The binder covers a patch of strands and loops on the bacterial pH 6 antigen, a surface rich in aromatic and aliphatic side chains, with backbone groups available for hydrogen bonding. The binder itself is a helical minibinder of 91 residues.

Target sequence: MKMKCFAKNALAVTTLMIAACGMANASTVINSKDVSGEVTVKQGNTFHVDFAPNTGEIFAGKQPGDVTMFTLTMGDTAPHGGWRLIPTGDSKGGYMISADGDYVGLYSYMMSWVGIDNNWYINDDSPKDIKDHLYVKAGTVLKPTTYKFTGRVEEYVF

Starting binder sequence: SLAATYARMKAAPLEEQKKIAREFVKSQLGNPEVVTRALIVFIVLLRPTAGVKFNSPEDAKGKDVTKEEVDELLKNKDMDKLDKILDRVTQ

Here is the predicted structure of the unmutated complex.
């Protein structure tokens, strides 16, 4: 059995009065509860990308607020300097396209657009995942149809 | 090299970054592909330092450099045009 002394601070307090082995605490324990927990430490992740449609309901018409269309998670615990999302095909220039051929411009929360290179990028060398959303702005009019985005994610170093 | 130039720029404040970018481009004016690639790398670095971020192509309108501007810069070796480009992309 391990003995504990709970006179943490002040203790200090009557320090010198402790002539014998039995020190008095400045407080009395009136309740206690043992606590415990576990954390699992995993081997670091390699290059991984998840790009998915928003699972929430999106209704046609003028959007009352900013609305996420797609989510993007990307990460690598190996050394890197940054990430880019390059729209491809009909999405070139940063669009999603409807089945009817309409183009709707997308925005990214985390990344910045560079037009001469046709991509969103983020310079980030952290081993933590980047979690981003591609969204449309409030006031965007959407039709009751399917919208598609295609692109490529690249991990880069300088 | 471009990698060495990037390392110098990453540690520098904005106006020194622009100066380093200018020096590199001037030294490479005979190499159009190198200059074009370097300008993209420099924009990617300069903008965060300037606190400039465009969430979309719409937000970036009029603030990006065009291929035509780069071609004209290289054809005329116009370093004043480069200075204007570096200022515009960081506004």
């Amino acid at each position: 059995m391990k003995m504990k002394c709970f006179a943490k601070n002040a203790l200090a307090v009557t320090t010198l009065m402790i002539a014998a082995c039995g020190m008095a605490n400045a407080s009395t324990v009136i309740n206690s509860k043992d606590v415990s927990g576990e954390v699992t430490v995993k081997q670091g992740n390699t290059f991984h990308v998840d790009f998915a449609p928003n699972t929430g309901e999106i209704f046609a018409g003028k959007q009352p607020g900013d609305v996420t269309m797609f989510t993007l998670t990307m990460g690598d615990t190996a050394p890197h300097g940054g990430w880019r999302l390059i729209p491809t095909g009909d999405s070139k220039g940063g669009y999603m396209i409807s089945a009817d051929g309409d183009y709707v411009g997308l925005y990214s929360y985390m990344m910045s657009w560079v037009g001469i290179d046709n991509n969103w990028y983020i310079n980030d060398d952290s081993p933590k995942d980047i979690k981003d959303h591609l969204y449309v702005k409030a006031g965007t009019v959407l039709k009751p149809t399917t919208y598609k985005f295609t692109g490529r994610v690249e991990e880069y170093v300088f | 090299s471009l990698a060495a130039t990037y390392a110098r720029m990453k540690a520098a404040p904005l106006e020194e970054q622009k100066k380093i970018a200018r020096e590199f481009v001037k030294s490479q004016l005979g190499n159009p592909e190198v200059v074009t690639r370097a300008l993209i790398v420099f924009i990617v670095l300069l903008r965060p330092t300037a606190g400039v971020k465009f969430n979309s192509p719409e937000d970036a309108k009029g603030k990006d450099v065009t291929k035509e501007e780069v071609d004209e810069l290289l054809k005329n070796k116009d370093m004043d045009k480069l200075d204007k480009i570096l200022d515009r992309v960081t506004q």

All structures and binding changes here are computed predictions, and none is confirmed by measurement. Each mutant is made from the best design so far, called the parent sequence, and compared with it.

## Mutant 1: P57I

Assume P57I is introduced into the binder's loop after helix 3. Is binding predicted to drop?

Result: Yes, sharply. P57 rests against target W113, whereas the mutant cannot be placed on the target with confidence. Proline may both fit the indole ring and hold the loop in shape, and it stays.

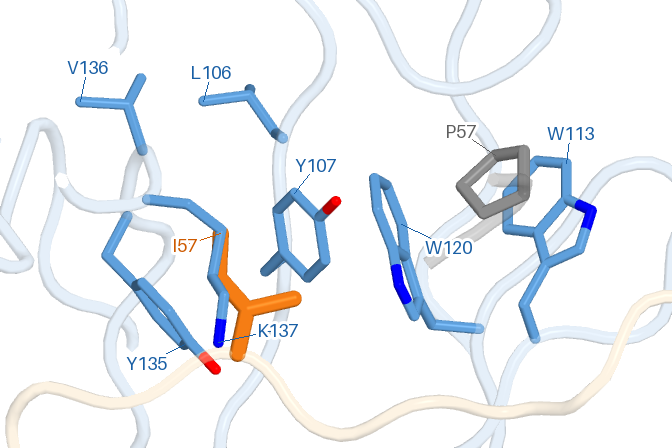
P57I laid onto the parent's pose, with the old side chain gray, the new one orange, and target residues including Y107, W113 and W120 blue. In every panel, a dashed line is a polar contact in that particular model; the text counts only contacts that most of the models share.

## Mutant 2: F54K

Is F54K, in the same loop, predicted to make the binder stick better to the target?

Result: Yes, predicted binding improves, and F54K joins the parent sequence. Position 54 keeps its backbone pairing with target W113 but loses a hydrogen bond to target S112. Elsewhere, binder I40 shifts from target D117 to V114 and I116, and binder Y6 reaches target N123, while hydrogen bonds to target Y109 and Y121 disappear. The phenyl ring seems dispensable, and the gain may come from the rearranged packing.

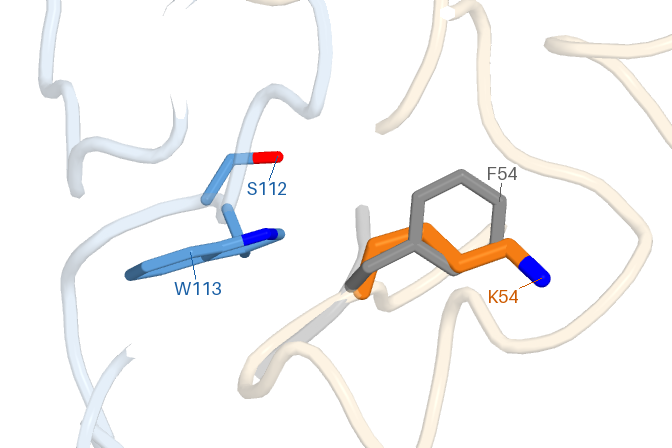
F54K beside target S112 and W113.

## Mutant 3: N55H

Is the loop mutant N55H predicted to bind less well than the parent sequence?

Result: Yes, much weaker binding is predicted. N55 hydrogen-bonds to the backbone of target S108 through its own backbone and side chain. Histidine lies against target S112 and W113 instead, and binder K54 loses its pairing with W113. The ring is probably too bulky for the original arrangement.

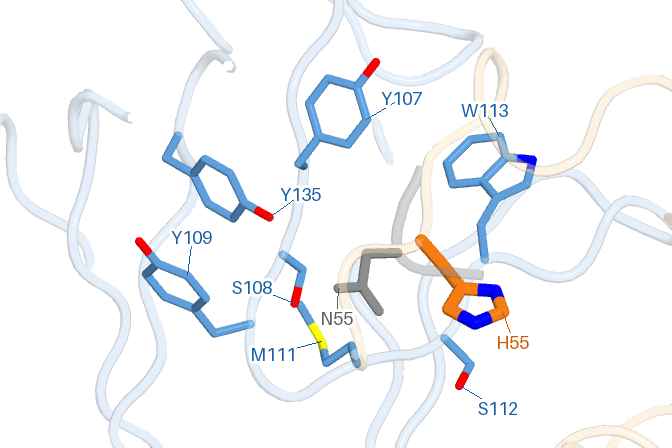
N55H with target S108, S112, W113 and their neighbors.

## Mutant 4: D64M

Where does D64M, further along the loop, land relative to the parent sequence?

Result: Far below it in predicted binding. D64 accepts a hydrogen bond from the backbone of target G115, while methionine merely leans on that residue. A nonpolar side chain seems a poor substitute for the carboxylate, even with a new contact between binder A3 and target F158.

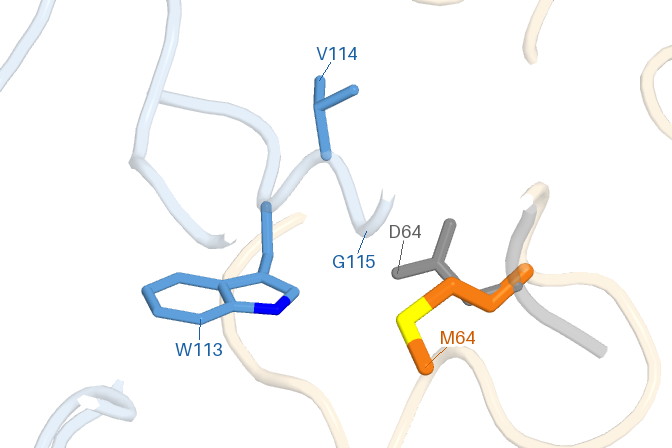
D64M near target W113, V114 and G115.

## Mutant 5: I40P

Assume I40P is introduced into helix 3. Is binding predicted to drop?

Result: No, it is predicted to rise, and I40P is carried forward with F54K. Proline touches the same target residues as isoleucine: V114, I116 and Y121. Binder V41 gains contact with target Y156, and binder V44 trades target I122 for S112. Proline often disrupts helices, but here its compact ring may let the helix settle more favorably.

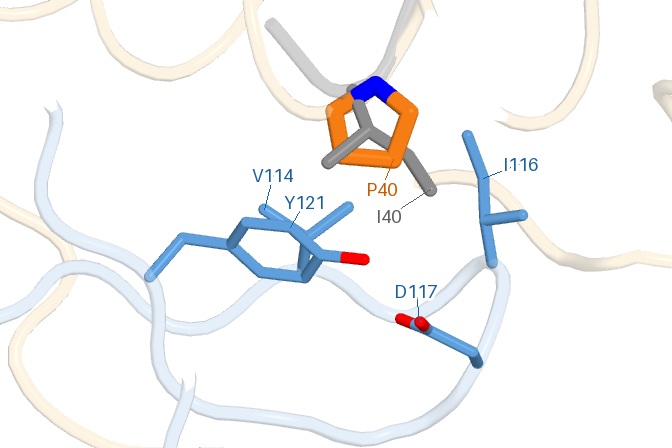
I40P among target V114, I116, D117 and Y121.

## Mutant 6: S56P

Is the loop substitution S56P expected to tighten the binder's hold?

Result: No, predicted binding is much worse. S56 sits against target Y107, but proline finds no stable partner. Binder K54 and N55 lose their hydrogen bonds to target W113 and S108, although binder V65 gains one to target G115. Proline's restricted backbone may distort the loop.

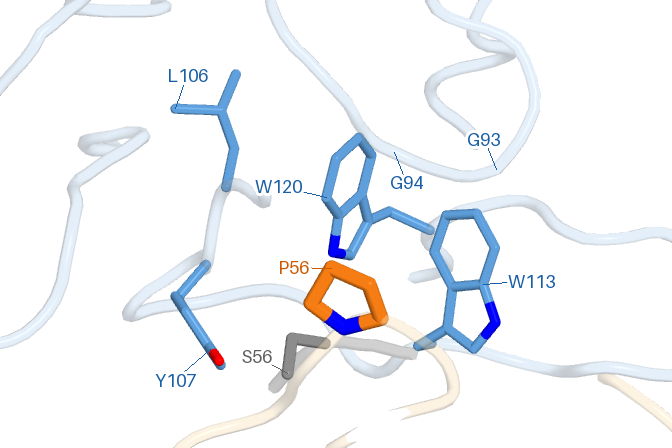
S56P with target residues including L106, Y107 and W113.

## Mutant 7: P57N

Would the loop mutant P57N be expected to bind less well than the parent sequence?

Result: Yes, far weaker binding is expected. Asparagine gives up proline's packing against target W113, and binder K54 and N55 again lose their bonds to the target backbone. Together with P57I, this suggests that proline's shape supports the neighboring stretch of loop.

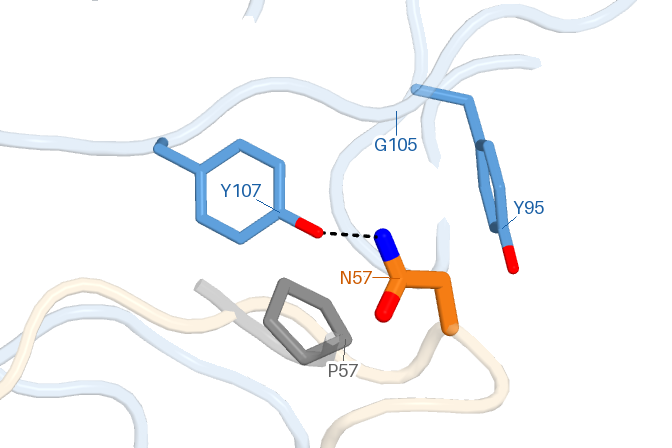
P57N, with the old binder laid onto the new pose, near target Y95, G105 and Y107.

## Mutant 8: N55S

Where does the loop mutant N55S stand against the parent sequence?

Result: On par in predicted binding, so N55 stays. Serine preserves the hydrogen bonds to target S108 and W120, and added contacts with target Y107 and Y109 bring no clear benefit. Set beside N55H, this suggests that the site suits a small polar side chain.

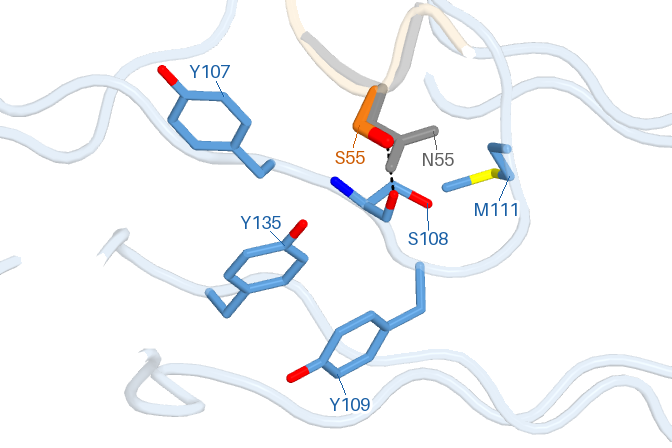
N55S beside target Y107, S108 and Y109.

## Mutant 9: S56V

Suppose S56V is introduced into the loop. Is binding predicted to fall?

Result: Yes, steeply. Valine leaves target Y107 and only grazes target Y135. The loop's backbone pairing with target S108 and W113 breaks, and binder I43 loses target V114. As with proline, a more constrained residue may push the loop out of position.

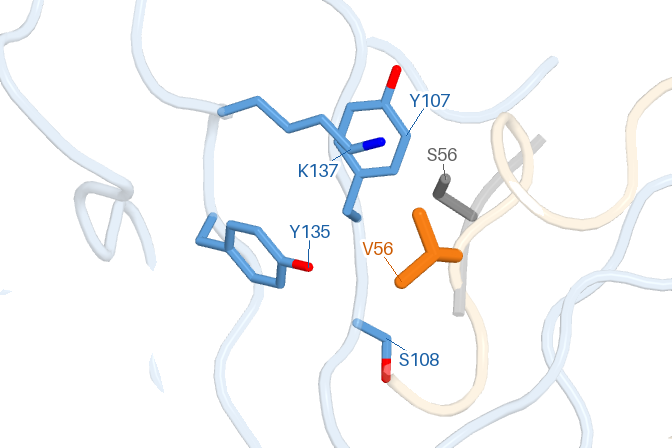
S56V, with the old binder laid onto the new pose, near target Y107, S108 and Y135.

## Mutant 10: S56H

Is S56H, at the same position, predicted to help the binder stick?

Result: No, it makes predicted binding much worse. Histidine keeps the contact with target Y107, adds target G105 and L106, and hydrogen-bonds to the backbone of target G94. These contacts do not explain the loss, though every replacement tried here is larger than serine, so size may matter.

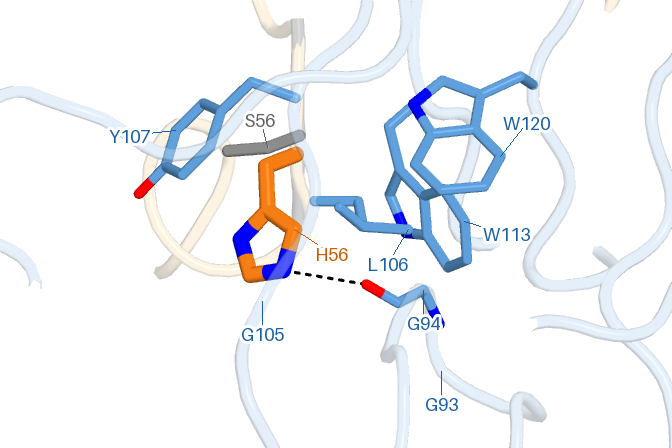
S56H among target G94, G105, L106 and Y107.

## Mutant 11: A3L

Is weaker binding predicted with A3L in helix 1?

Result: No, comparable binding is predicted, and A3 stays. Alanine only brushes target F158, whereas leucine packs against it. Other binder residues already cover that ring, so more contact may add little.

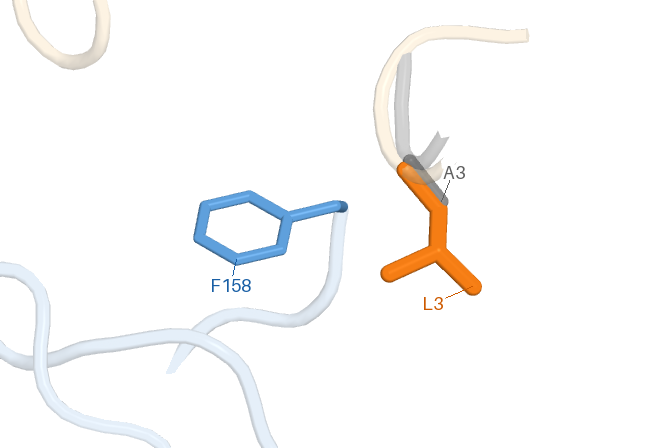
A3L next to target F158.

## Mutant 12: L2F

Where does L2F, also in helix 1, land relative to the parent sequence?

Result: About level in predicted binding, so L2 is kept. Either side chain lies against target F158, and an aromatic partner appears to offer no advantage over an aliphatic one.

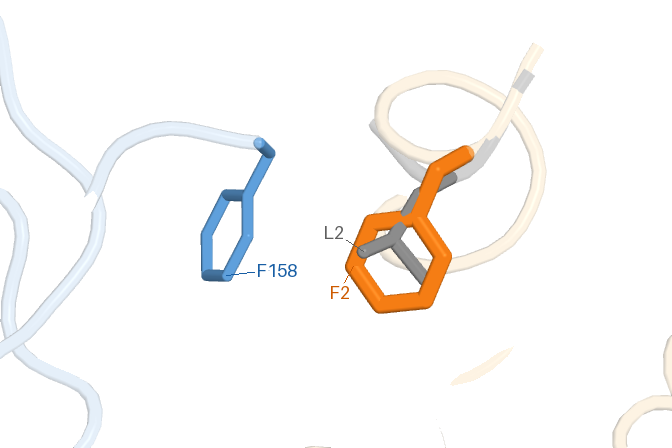
L2F next to target F158.

## Mutant 13: D64N

Assume the loop carries D64N. Is binding predicted to drop?

Result: Yes, by a large margin. Asparagine retains the hydrogen bond to the backbone of target G115, so the contacts do not account for the drop. Both D64N and D64M remove a negative charge, which may strengthen that bond or stabilize the loop.

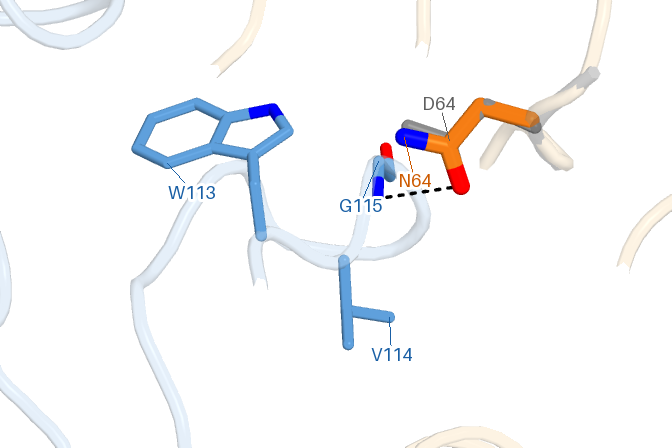
D64N near target W113, V114 and G115.

## Mutant 14: V65F

Is the loop substitution V65F expected to make the binder stick better?

Result: No, predicted binding is worse. V65 packs against target I116 and pairs with its backbone. Phenylalanine keeps the packing and reaches target V114, and binder T36 now touches I116, but the backbone bond is lost. The larger ring may hold the two backbones apart.

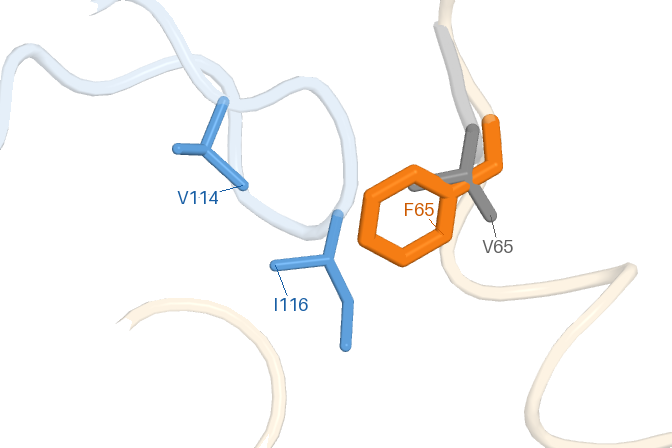
V65F beside target V114 and I116.

## Mutant 15: I43E

Would I43E, in helix 3, be expected to bind less well than the parent sequence?

Result: Yes, much weaker binding is expected. I43 contacts target V114, while the mutant has no reliably modelled bound arrangement. The cost of placing a charge against this nonpolar patch is a plausible cause.

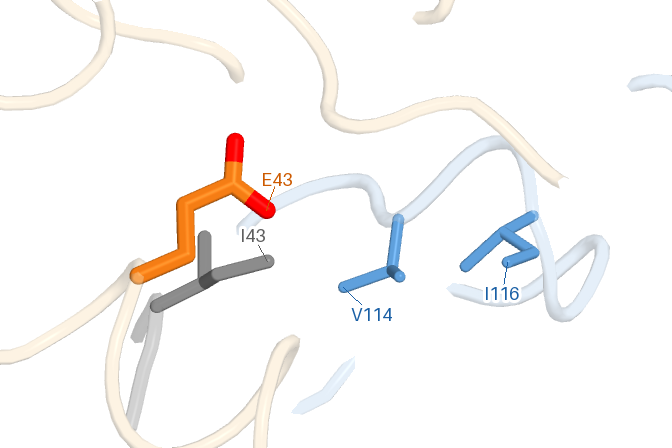
I43E near target V114 and I116.

## What does this target want from a binder?

The best design carries F54K and I40P. It is predicted to bind far better than the starting design, and its interface is modelled with confidence.

Final binder sequence: SLAATYARMKAAPLEEQKKIAREFVKSQLGNPEVVTRALPVFIVLLRPTAGVKKNSPEDAKGKDVTKEEVDELLKNKDMDKLDKILDRVTQ

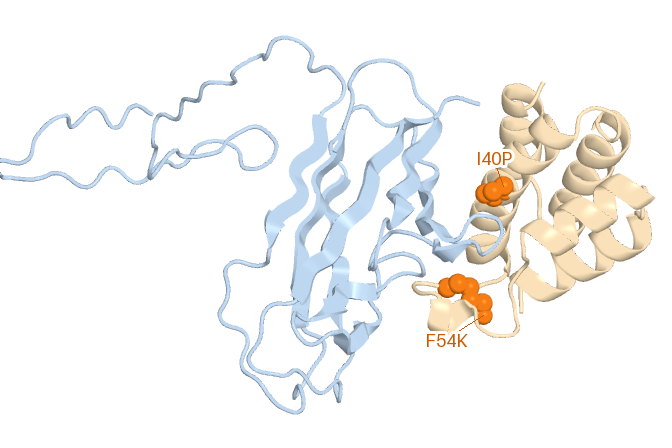
The final complex, with the target pale blue, the binder pale orange, and the I40P and F54K side chains as orange spheres.

The predictions favor nonpolar packing from the binder's helices. P40 and I43 meet target V114, with P40 also covering target I116 and Y121. Binder L2, Y6 and V41 surround target F158, where extra bulk at binder position 2 or 3 brings no clear gain.

They also favor a loop that pairs with the target backbone, through binder K54, N55 and V65 at target W113, S108 and I116 respectively. That loop does best with lysine rather than phenylalanine at 54, a small polar residue at 55, serine at 56, proline at 57, negatively charged aspartate at 64 and compact valine at 65. The changes to avoid, by these predictions, are added bulk at 55, 56 or 65, loss of the proline at 57 or the charge at 64, and an acidic side chain at 43.